A review of nanobody variants against a bacterial DUF2249 domain-containing protein

Target, the DUF2249 domain-containing protein: MTLAEIVVDGRGLEHPEPLERVLAALDELQPGQQLRFLIHRQPYPLYDILHRHHYRYKVTEVTDGNFEILISPP

Starting nanobody (VHH): EVQLVESGGGLVQPGRSLTLSCAASGSISSISAMGWYRQAPGKQRELVAAIQRFFYVIADSVKGRFTISRDNAKNSIYLQMNSLRPEDTALYYCARLSRSLGGADYWGQGTQVTVSS

Modelled complex:
Amino acid sequence: MTLAEIVVDGRGLEHPEPLERVLAALDELQPGQQLRFLIHRQPYPLYDILHRHHYRYKVTEVTDGNFEILISPP
Amino acid sequence: EVQLVESGGGLVQPGRSLTLSCAASGSISSISAMGWYRQAPGKQRELVAAIQRFFYVIADSVKGRFTISRDNAKNSIYLQMNSLRPEDTALYYCARLSRSLGGADYWGQGTQVTVSS
Repeated sequence: MTLAEIVVDGRGLEHPEPLERVLAALDELQPGQQLRFLIHRQPYPLYDILHRHHYRYKVTEVTDGNFEILISPP
Repeated sequence: EVQLVESGGGLVQPGRSLTLSCAASGSISSISAMGWYRQAPGKQRELVAAIQRFFYVIADSVKGRFTISRDNAKNSIYLQMNSLRPEDTALYYCARLSRSLGGADYWGQGTQVTVSS
């Protein structure tokens, strides 16, 4: 089954809204699905949450100083 | 009761762009997910993109080419389709999803998109 990618765009938003949005999206994340989080700074609090809950993630710094975090369920 | 009206379909050459619009009648909560499905002849209806307050979803087959957006003031959603391919040929339906990413509970009539040389 092909699952659609969930995308959370937190760029241009101030704390705590980007984190709130990504956490809401994580509640919807299904096995085999990925979540792409776009943000204009390192979301260090998110990494702590992802580690505690055994999510897998890959961080990419894009050329315009933004970050893209690709999150997979445990 | 919610009614959904799609527009913007048509015949275009490969590589061109189209924008689909869907206007909803009635009140649609900003939390409710709205989206686009498509069905090509002989295939099952598939989710293309959906949008809700906190996030959107995009099918792998169209990511990087299609973008979904929402204008709550106009009670409308849009699908920007770039770099169209013949395999994007389908009847495109606007839908309201009953849960964030669950099944649709309201459908539009559909608008045909045909990508052909």

The site combined a target strand, running through Glu5, Ile6, Val7 and Val8, with a helical surface carrying Arg21, Ala24, Ala25 and Glu28. The starting nanobody met it mainly through CDR2, from Phe54 to Ile58. Outside that stretch, CDR3 Ser100 lay against target Glu28, and framework Lys63 formed a salt bridge with target Glu5 while sitting near the similarly charged target Arg36. Numbering is sequential along each chain and follows no antibody scheme.

All structures and outcomes here were computed, and experiments might show different effects on binding. Each variant was built on the best design so far, called the incumbent, and compared with it.

Variant 1. I58F put an aromatic ring on a CDR2 residue whose backbone was hydrogen-bonded to that of target Glu5. The modelled interface deteriorated sharply, and the starting design remained the incumbent. No reliable binding pose emerged. Phenylalanine offers the same backbone groups as isoleucine, so the cause probably lay in the side chain, whose greater bulk or lack of beta branching may have disturbed the strand pairing.

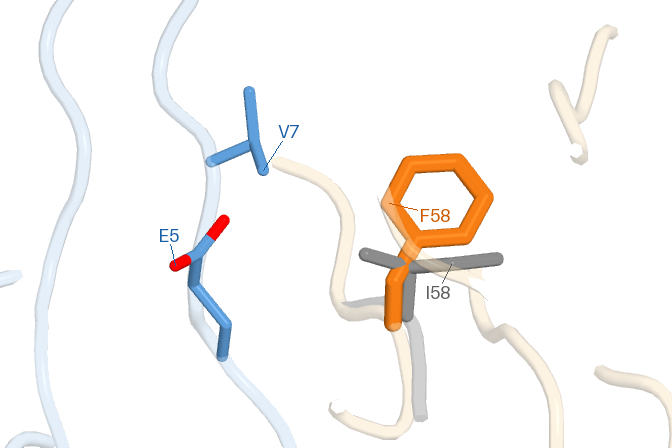
The I58F mutation near target Glu5 and Val7, with the old side chain in gray, the new one in orange and target residues in blue. Throughout, dashed lines are the polar contacts of just the one model drawn; the description keeps to bonds found in a majority of the models.

Variant 2. I28V+G102S shortened a CDR1 side chain and replaced a CDR3 glycine, neither of which had a consistent contact with the target. The calculation favored the pair, and it became the incumbent. The new residues made no lasting contact either, while binder Phe55 lost its packing against target Val8. The contacts did not explain the gain, and neither mutation could be credited separately.

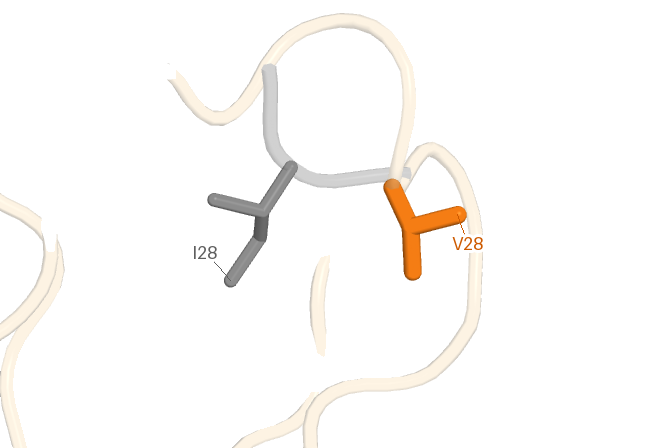
The I28V mutation, with no target residue near enough to be drawn.

Variant 3. F54D exchanged a CDR2 ring that rested on the target helix, at Arg21 and Ala24, for a short acidic side chain. This variant was expected to be a weaker binder. Asp54 still reached both residues, but a backbone hydrogen bond that the incumbent made between binder Asp60 and target Leu3 disappeared. No salt bridge with Arg21 appeared, suggesting that this patch was better served by a broad nonpolar face than by an opposite charge.

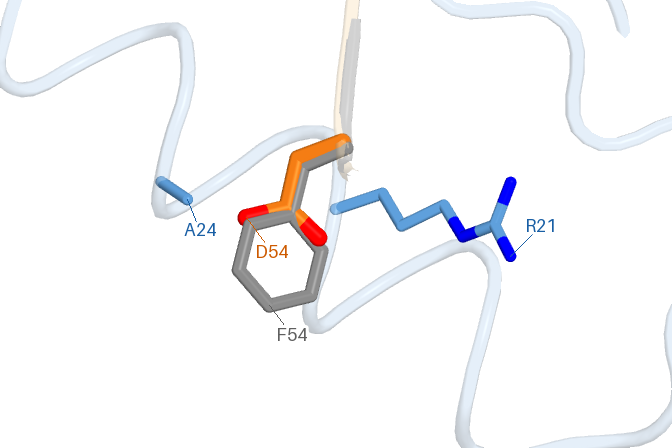
The F54D mutation beside target Arg21 and Ala24.

Variant 4. V57L+S100L enlarged both CDR2 Val57, which lay against target Ile6, and CDR3 Ser100, which only grazed target Glu28. The combination was strongly disfavored by the calculation. The nanobody could not be placed on the target with confidence. Crowding at either position was a plausible cause, but the effects of the two leucines could not be separated.

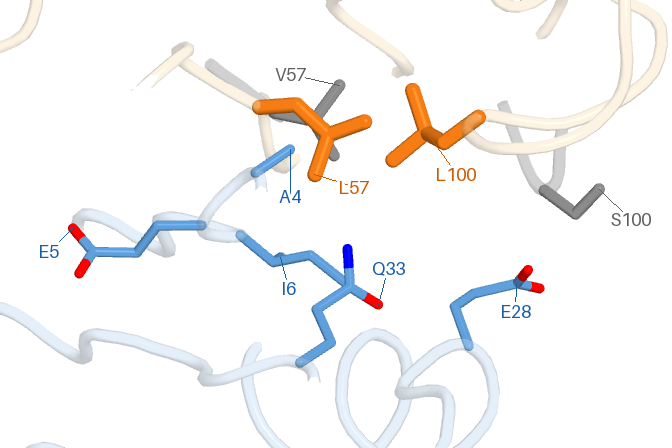
The V57L+S100L mutations with target Ala4, Glu5, Ile6, Glu28 and Gln33.

Variant 5. F55I substituted a branched aliphatic side chain for the CDR2 ring that spanned target Ile6 on the strand and Ala25 and Glu28 on the helix. A much weaker binder was predicted, with no dependable pose. Because isoleucine is also hydrophobic, the result suggested that the reach and flat shape of the ring mattered in the space between strand and helix.

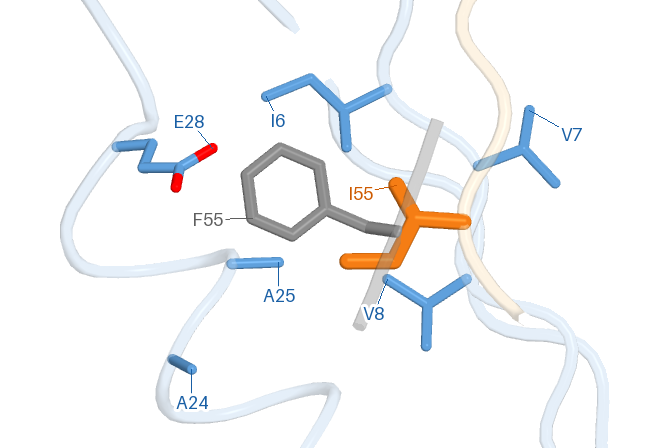
The F55I mutation among target Ile6, Val7, Val8, Ala24, Ala25 and Glu28.

Variant 6. S100F placed a large aromatic group in CDR3, where serine had lightly touched target Glu28. The modelled interface deteriorated greatly, and no trustworthy arrangement of the complex was obtained. A bulky nonpolar group may have been hard to accommodate beside this acidic part of the target. A light contact evidently did not imply room for a bigger residue.

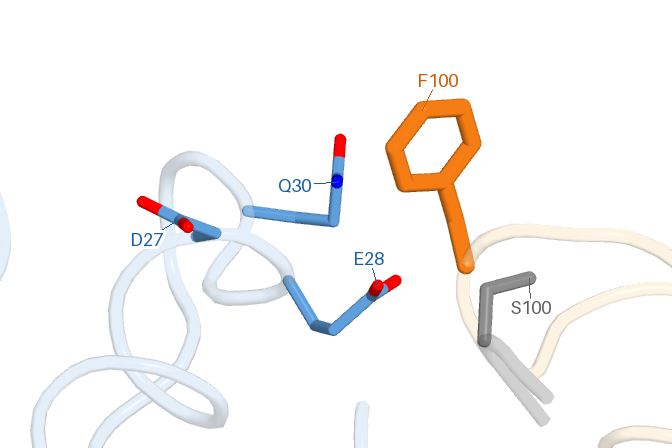
The S100F mutation near target Asp27, Glu28 and Gln30.

Variant 7. F55G removed the CDR2 side chain that contacted target Ile6, Ala25 and Glu28. The calculation disfavored it heavily. The pose shifted, leaving Gly55 just brushing target Ile6, Val7 and Val8. Binder Ile58 and Asp60 lost their backbone hydrogen bonds to target Glu5 and Leu3, and binder Lys63 lost its salt bridge to Glu5, although binder Ser100 gained a backbone hydrogen bond to target Gln33. Such widespread changes suggested that the ring had held the neighboring segment in place.

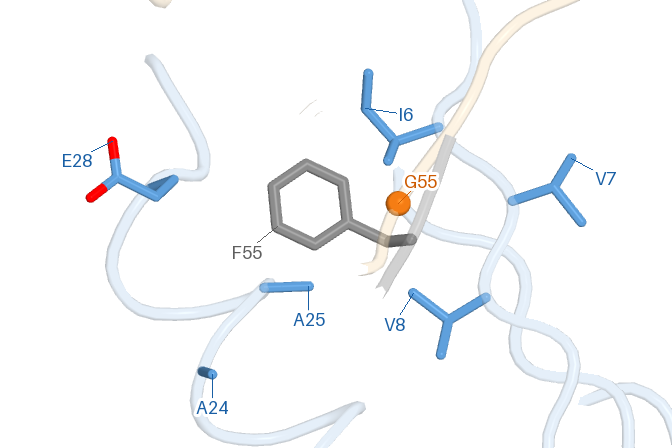
The F55G mutation with target Ile6 to Val8, Ala24, Ala25 and Glu28.

Variant 8. I58F returned, now on the I28V+G102S background, where binder Ile58 still paired with the backbone of target Glu5. Once more the variant was expected to be a far weaker binder, and its placement was uncertain. The mutations in CDR1 and CDR3 had apparently done nothing to make this CDR2 position tolerate a ring.

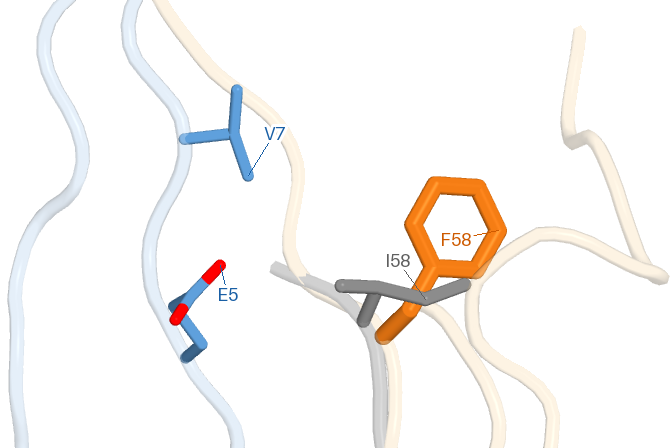
The I58F mutation alongside target Glu5 and Val7.

Variant 9. S100G stripped the side chain from the CDR3 serine that skimmed target Glu28. It was disfavored by the calculation. Gly100 kept a similarly faint contact, and binder Phe55 regained its packing against target Val8, so the contacts offered no clear explanation. Taken with S100F, this hinted that serine suited the position by being small without loosening the loop as glycine can.

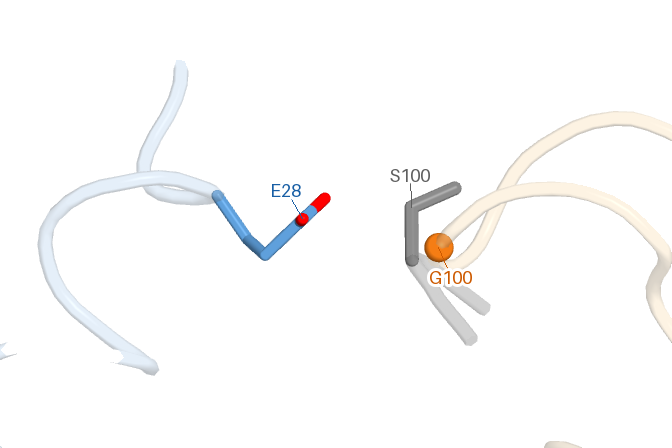
The S100G mutation next to target Glu28.

Variant 10. V57A trimmed the CDR2 side chain lying against target Ile6 to a methyl group. The modelled interface improved, and the mutation was carried forward in the new incumbent. In a shifted pose, Ala57 contacted target Leu3 as well as Ile6, framework Leu47 also met Leu3, and CDR3 Arg99 settled against target Glu28 and formed a salt bridge with it. The backbone hydrogen bonds from binder Ile58 and Asp60 to target Glu5 and Leu3 were lost. The smaller side chain probably allowed a repositioning in which new packing and charge pairing outweighed that loss.

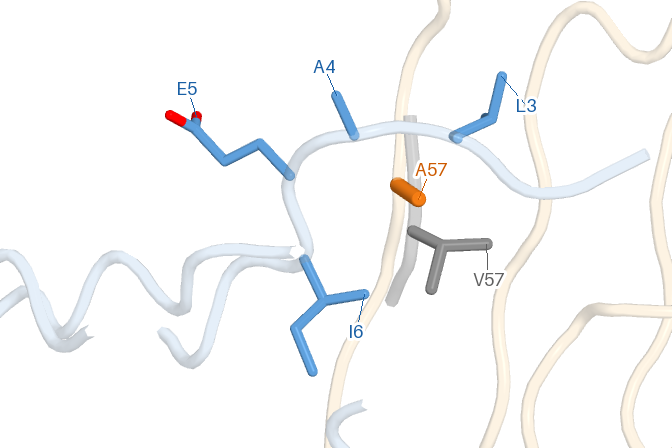
The V57A mutation with target Leu3, Ala4, Glu5 and Ile6.

Variant 11. Y56V+A57S altered adjacent CDR2 residues. Tyr56 had both packed against target Val7 and shared a backbone hydrogen bond with it, while Ala57 had touched target Leu3 and Ile6. Predicted binding became much weaker, and no convincing pose was found. Losing the aromatic surface, bringing a hydroxyl into a nonpolar contact, or both could have been responsible.

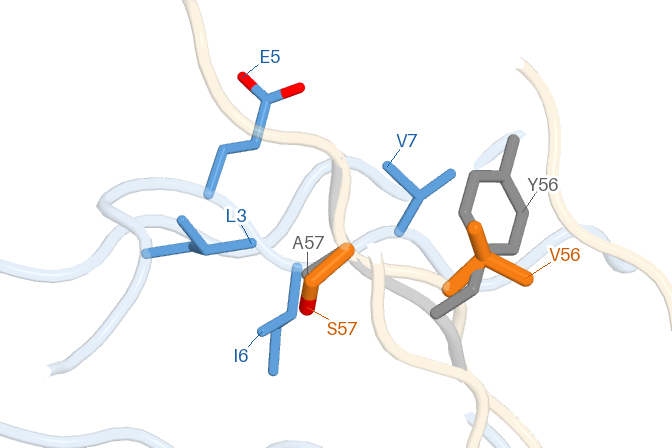
The Y56V+A57S variant laid onto the earlier design's pose, with target Leu3, Glu5, Ile6 and Val7.

Variant 12. G103S added a small polar side chain at a CDR3 position with no persistent target contact. The calculation favored this variant, which took over as the incumbent. Ser103 did not engage the target consistently either, so direct contacts could not account for the result. Serine permits fewer backbone conformations than glycine and may have steadied the loop carrying binder Arg99.

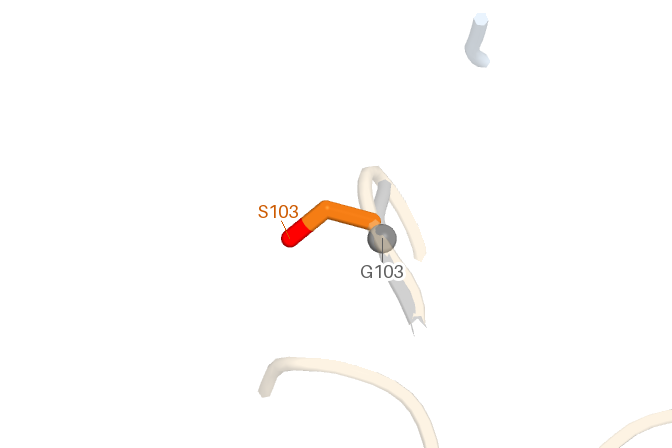
The G103S mutation, with no target residue within drawing distance.

Variant 13. F55R introduced a long, positively charged side chain in place of the CDR2 ring seated against target Ile6, Ala25 and Glu28. The modelled interface deteriorated severely. Arg55 found no stable partner, not even Glu28, and binder Phe54 and Ala57 lost their respective contacts with target Ala24 and Ile6. The cost of burying a charge in a largely nonpolar space probably kept the arginine out.

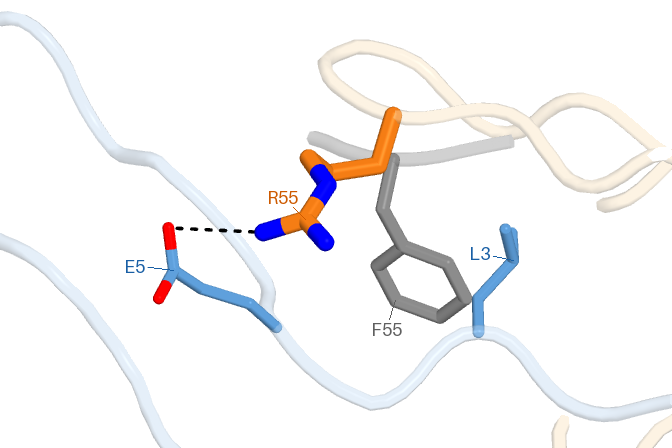
The F55R mutation, with the old binder laid onto the new pose and target Leu3 and Glu5 drawn.

Variant 14. F55V replaced the same ring, in contact with target Ile6, Ala25 and Glu28, with a short hydrophobic branch. This design was expected to be a much weaker binder. As with isoleucine, the calculation gave no reliable pose, consistent with a beta-branched side chain being unable to bridge the target's strand and helix.

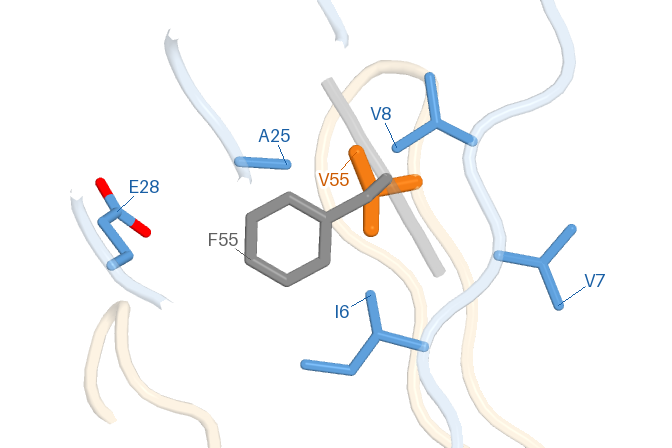
The F55V mutation amid target Ile6, Val7, Val8, Ala25 and Glu28.

Variant 15. F55M offered a flexible, unbranched nonpolar side chain where the CDR2 phenylalanine met target Ile6, Ala25 and Glu28. It was disfavored by a wide margin in the calculation. Met55 retained Ile6 and Ala25 but not Glu28. Binder Phe54 traded target Ala24 for Val8, and binder Ala57 came away from target Ile6. Methionine seemed able to enter the space without supporting its neighbors as the rigid ring had.

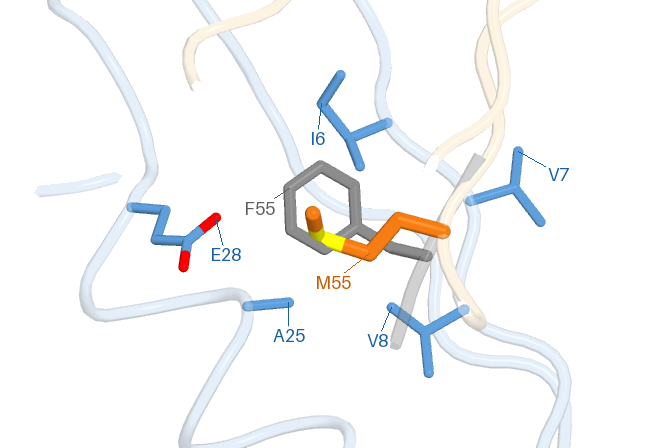
The F55M mutation with target Ile6 to Val8, Ala25 and Glu28.

Variant 16. S100E+S102Y changed two CDR3 serines at the margin of the incumbent's interface, where Ser100 grazed target Glu28 and Gln30 and Ser102 brushed target Met1 and Thr2. A large deterioration of the modelled interface followed. Glu100 kept only a faint contact with Gln30, while Tyr102 lay against Thr2 and Gln30. Binder Phe55 picked up target Val8, and binder Lys63 came near target Arg36. Repulsion between those positive residues, or between binder Glu100 and target Glu28, may have outweighed the added packing, but neither mutation was tested alone.

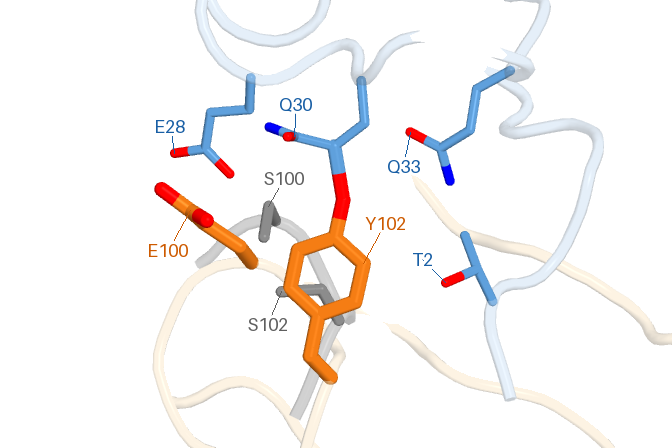
The S100E+S102Y mutations near target Thr2, Glu28, Gln30 and Gln33.

Variant 17. R99Y put a neutral aromatic residue in place of the CDR3 arginine that packed against target Glu28 and paired with its charge. The calculation strongly disfavored the exchange, leaving the incumbent unchanged. Tyr99 still lay against Glu28, but the salt bridge was gone, and binder Lys63 again approached target Arg36. Since the packing survived, the positive charge was probably the main contribution of Arg99.

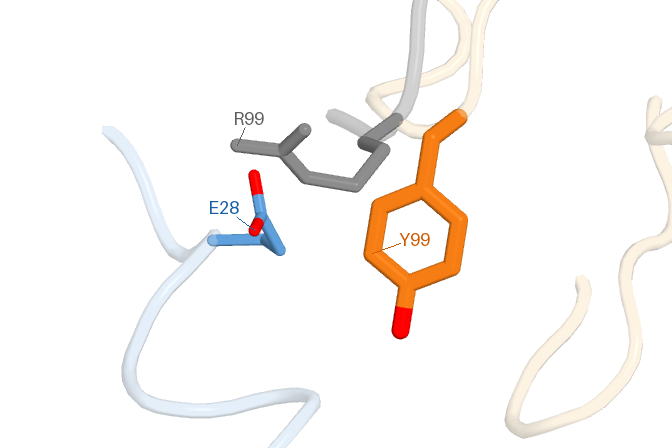
The R99Y mutation beside target Glu28.

The best design overall was variant 12, which carried I28V+V57A+G102S+G103S. Its interface was predicted with confidence, and it was expected to be a much stronger binder than the starting nanobody.

Final nanobody: EVQLVESGGGLVQPGRSLTLSCAASGSVSSISAMGWYRQAPGKQRELVAAIQRFFYAIADSVKGRFTISRDNAKNSIYLQMNSLRPEDTALYYCARLSRSLSSADYWGQGTQVTVSS

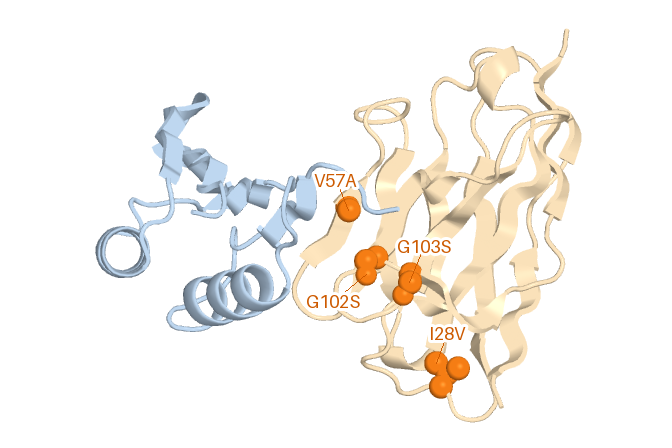
The whole final complex, with the target in pale blue, the binder in pale orange and the side chains that differ from the start as orange spheres.

Against this target, the predictions favored an interface centered on an aromatic stretch of CDR2. The clearest preference was for binder Phe55, spanning target Ile6, Ala25 and Glu28, where isoleucine, valine, methionine, glycine and arginine all fared far worse. Binder Phe54 was preferred to aspartate over target Arg21 and Ala24. Binder Tyr56 supplied packing and backbone pairing with target Val7, although it was never changed alone. At binder position 57, small nonpolar alanine was favored over valine, in a pose where it met target Ile6 and shared target Leu3 with framework Leu47.

Around that core, the favored design set positive side chains against the target's acids, with binder Arg99 at Glu28 and binder Lys63 at Glu5. The calculation preferred serine at CDR3 positions 100 and 103, while binder Val28 and Ser102 were supported only as a pair. The predictions argued against replacing the ring at binder position 55, giving up the charge at 99, placing phenylalanine at 58 or 100, or reducing 100 to glycine. Every paired change that enlarged binder Ser100 was also strongly disfavored, even when it brought extra packing elsewhere.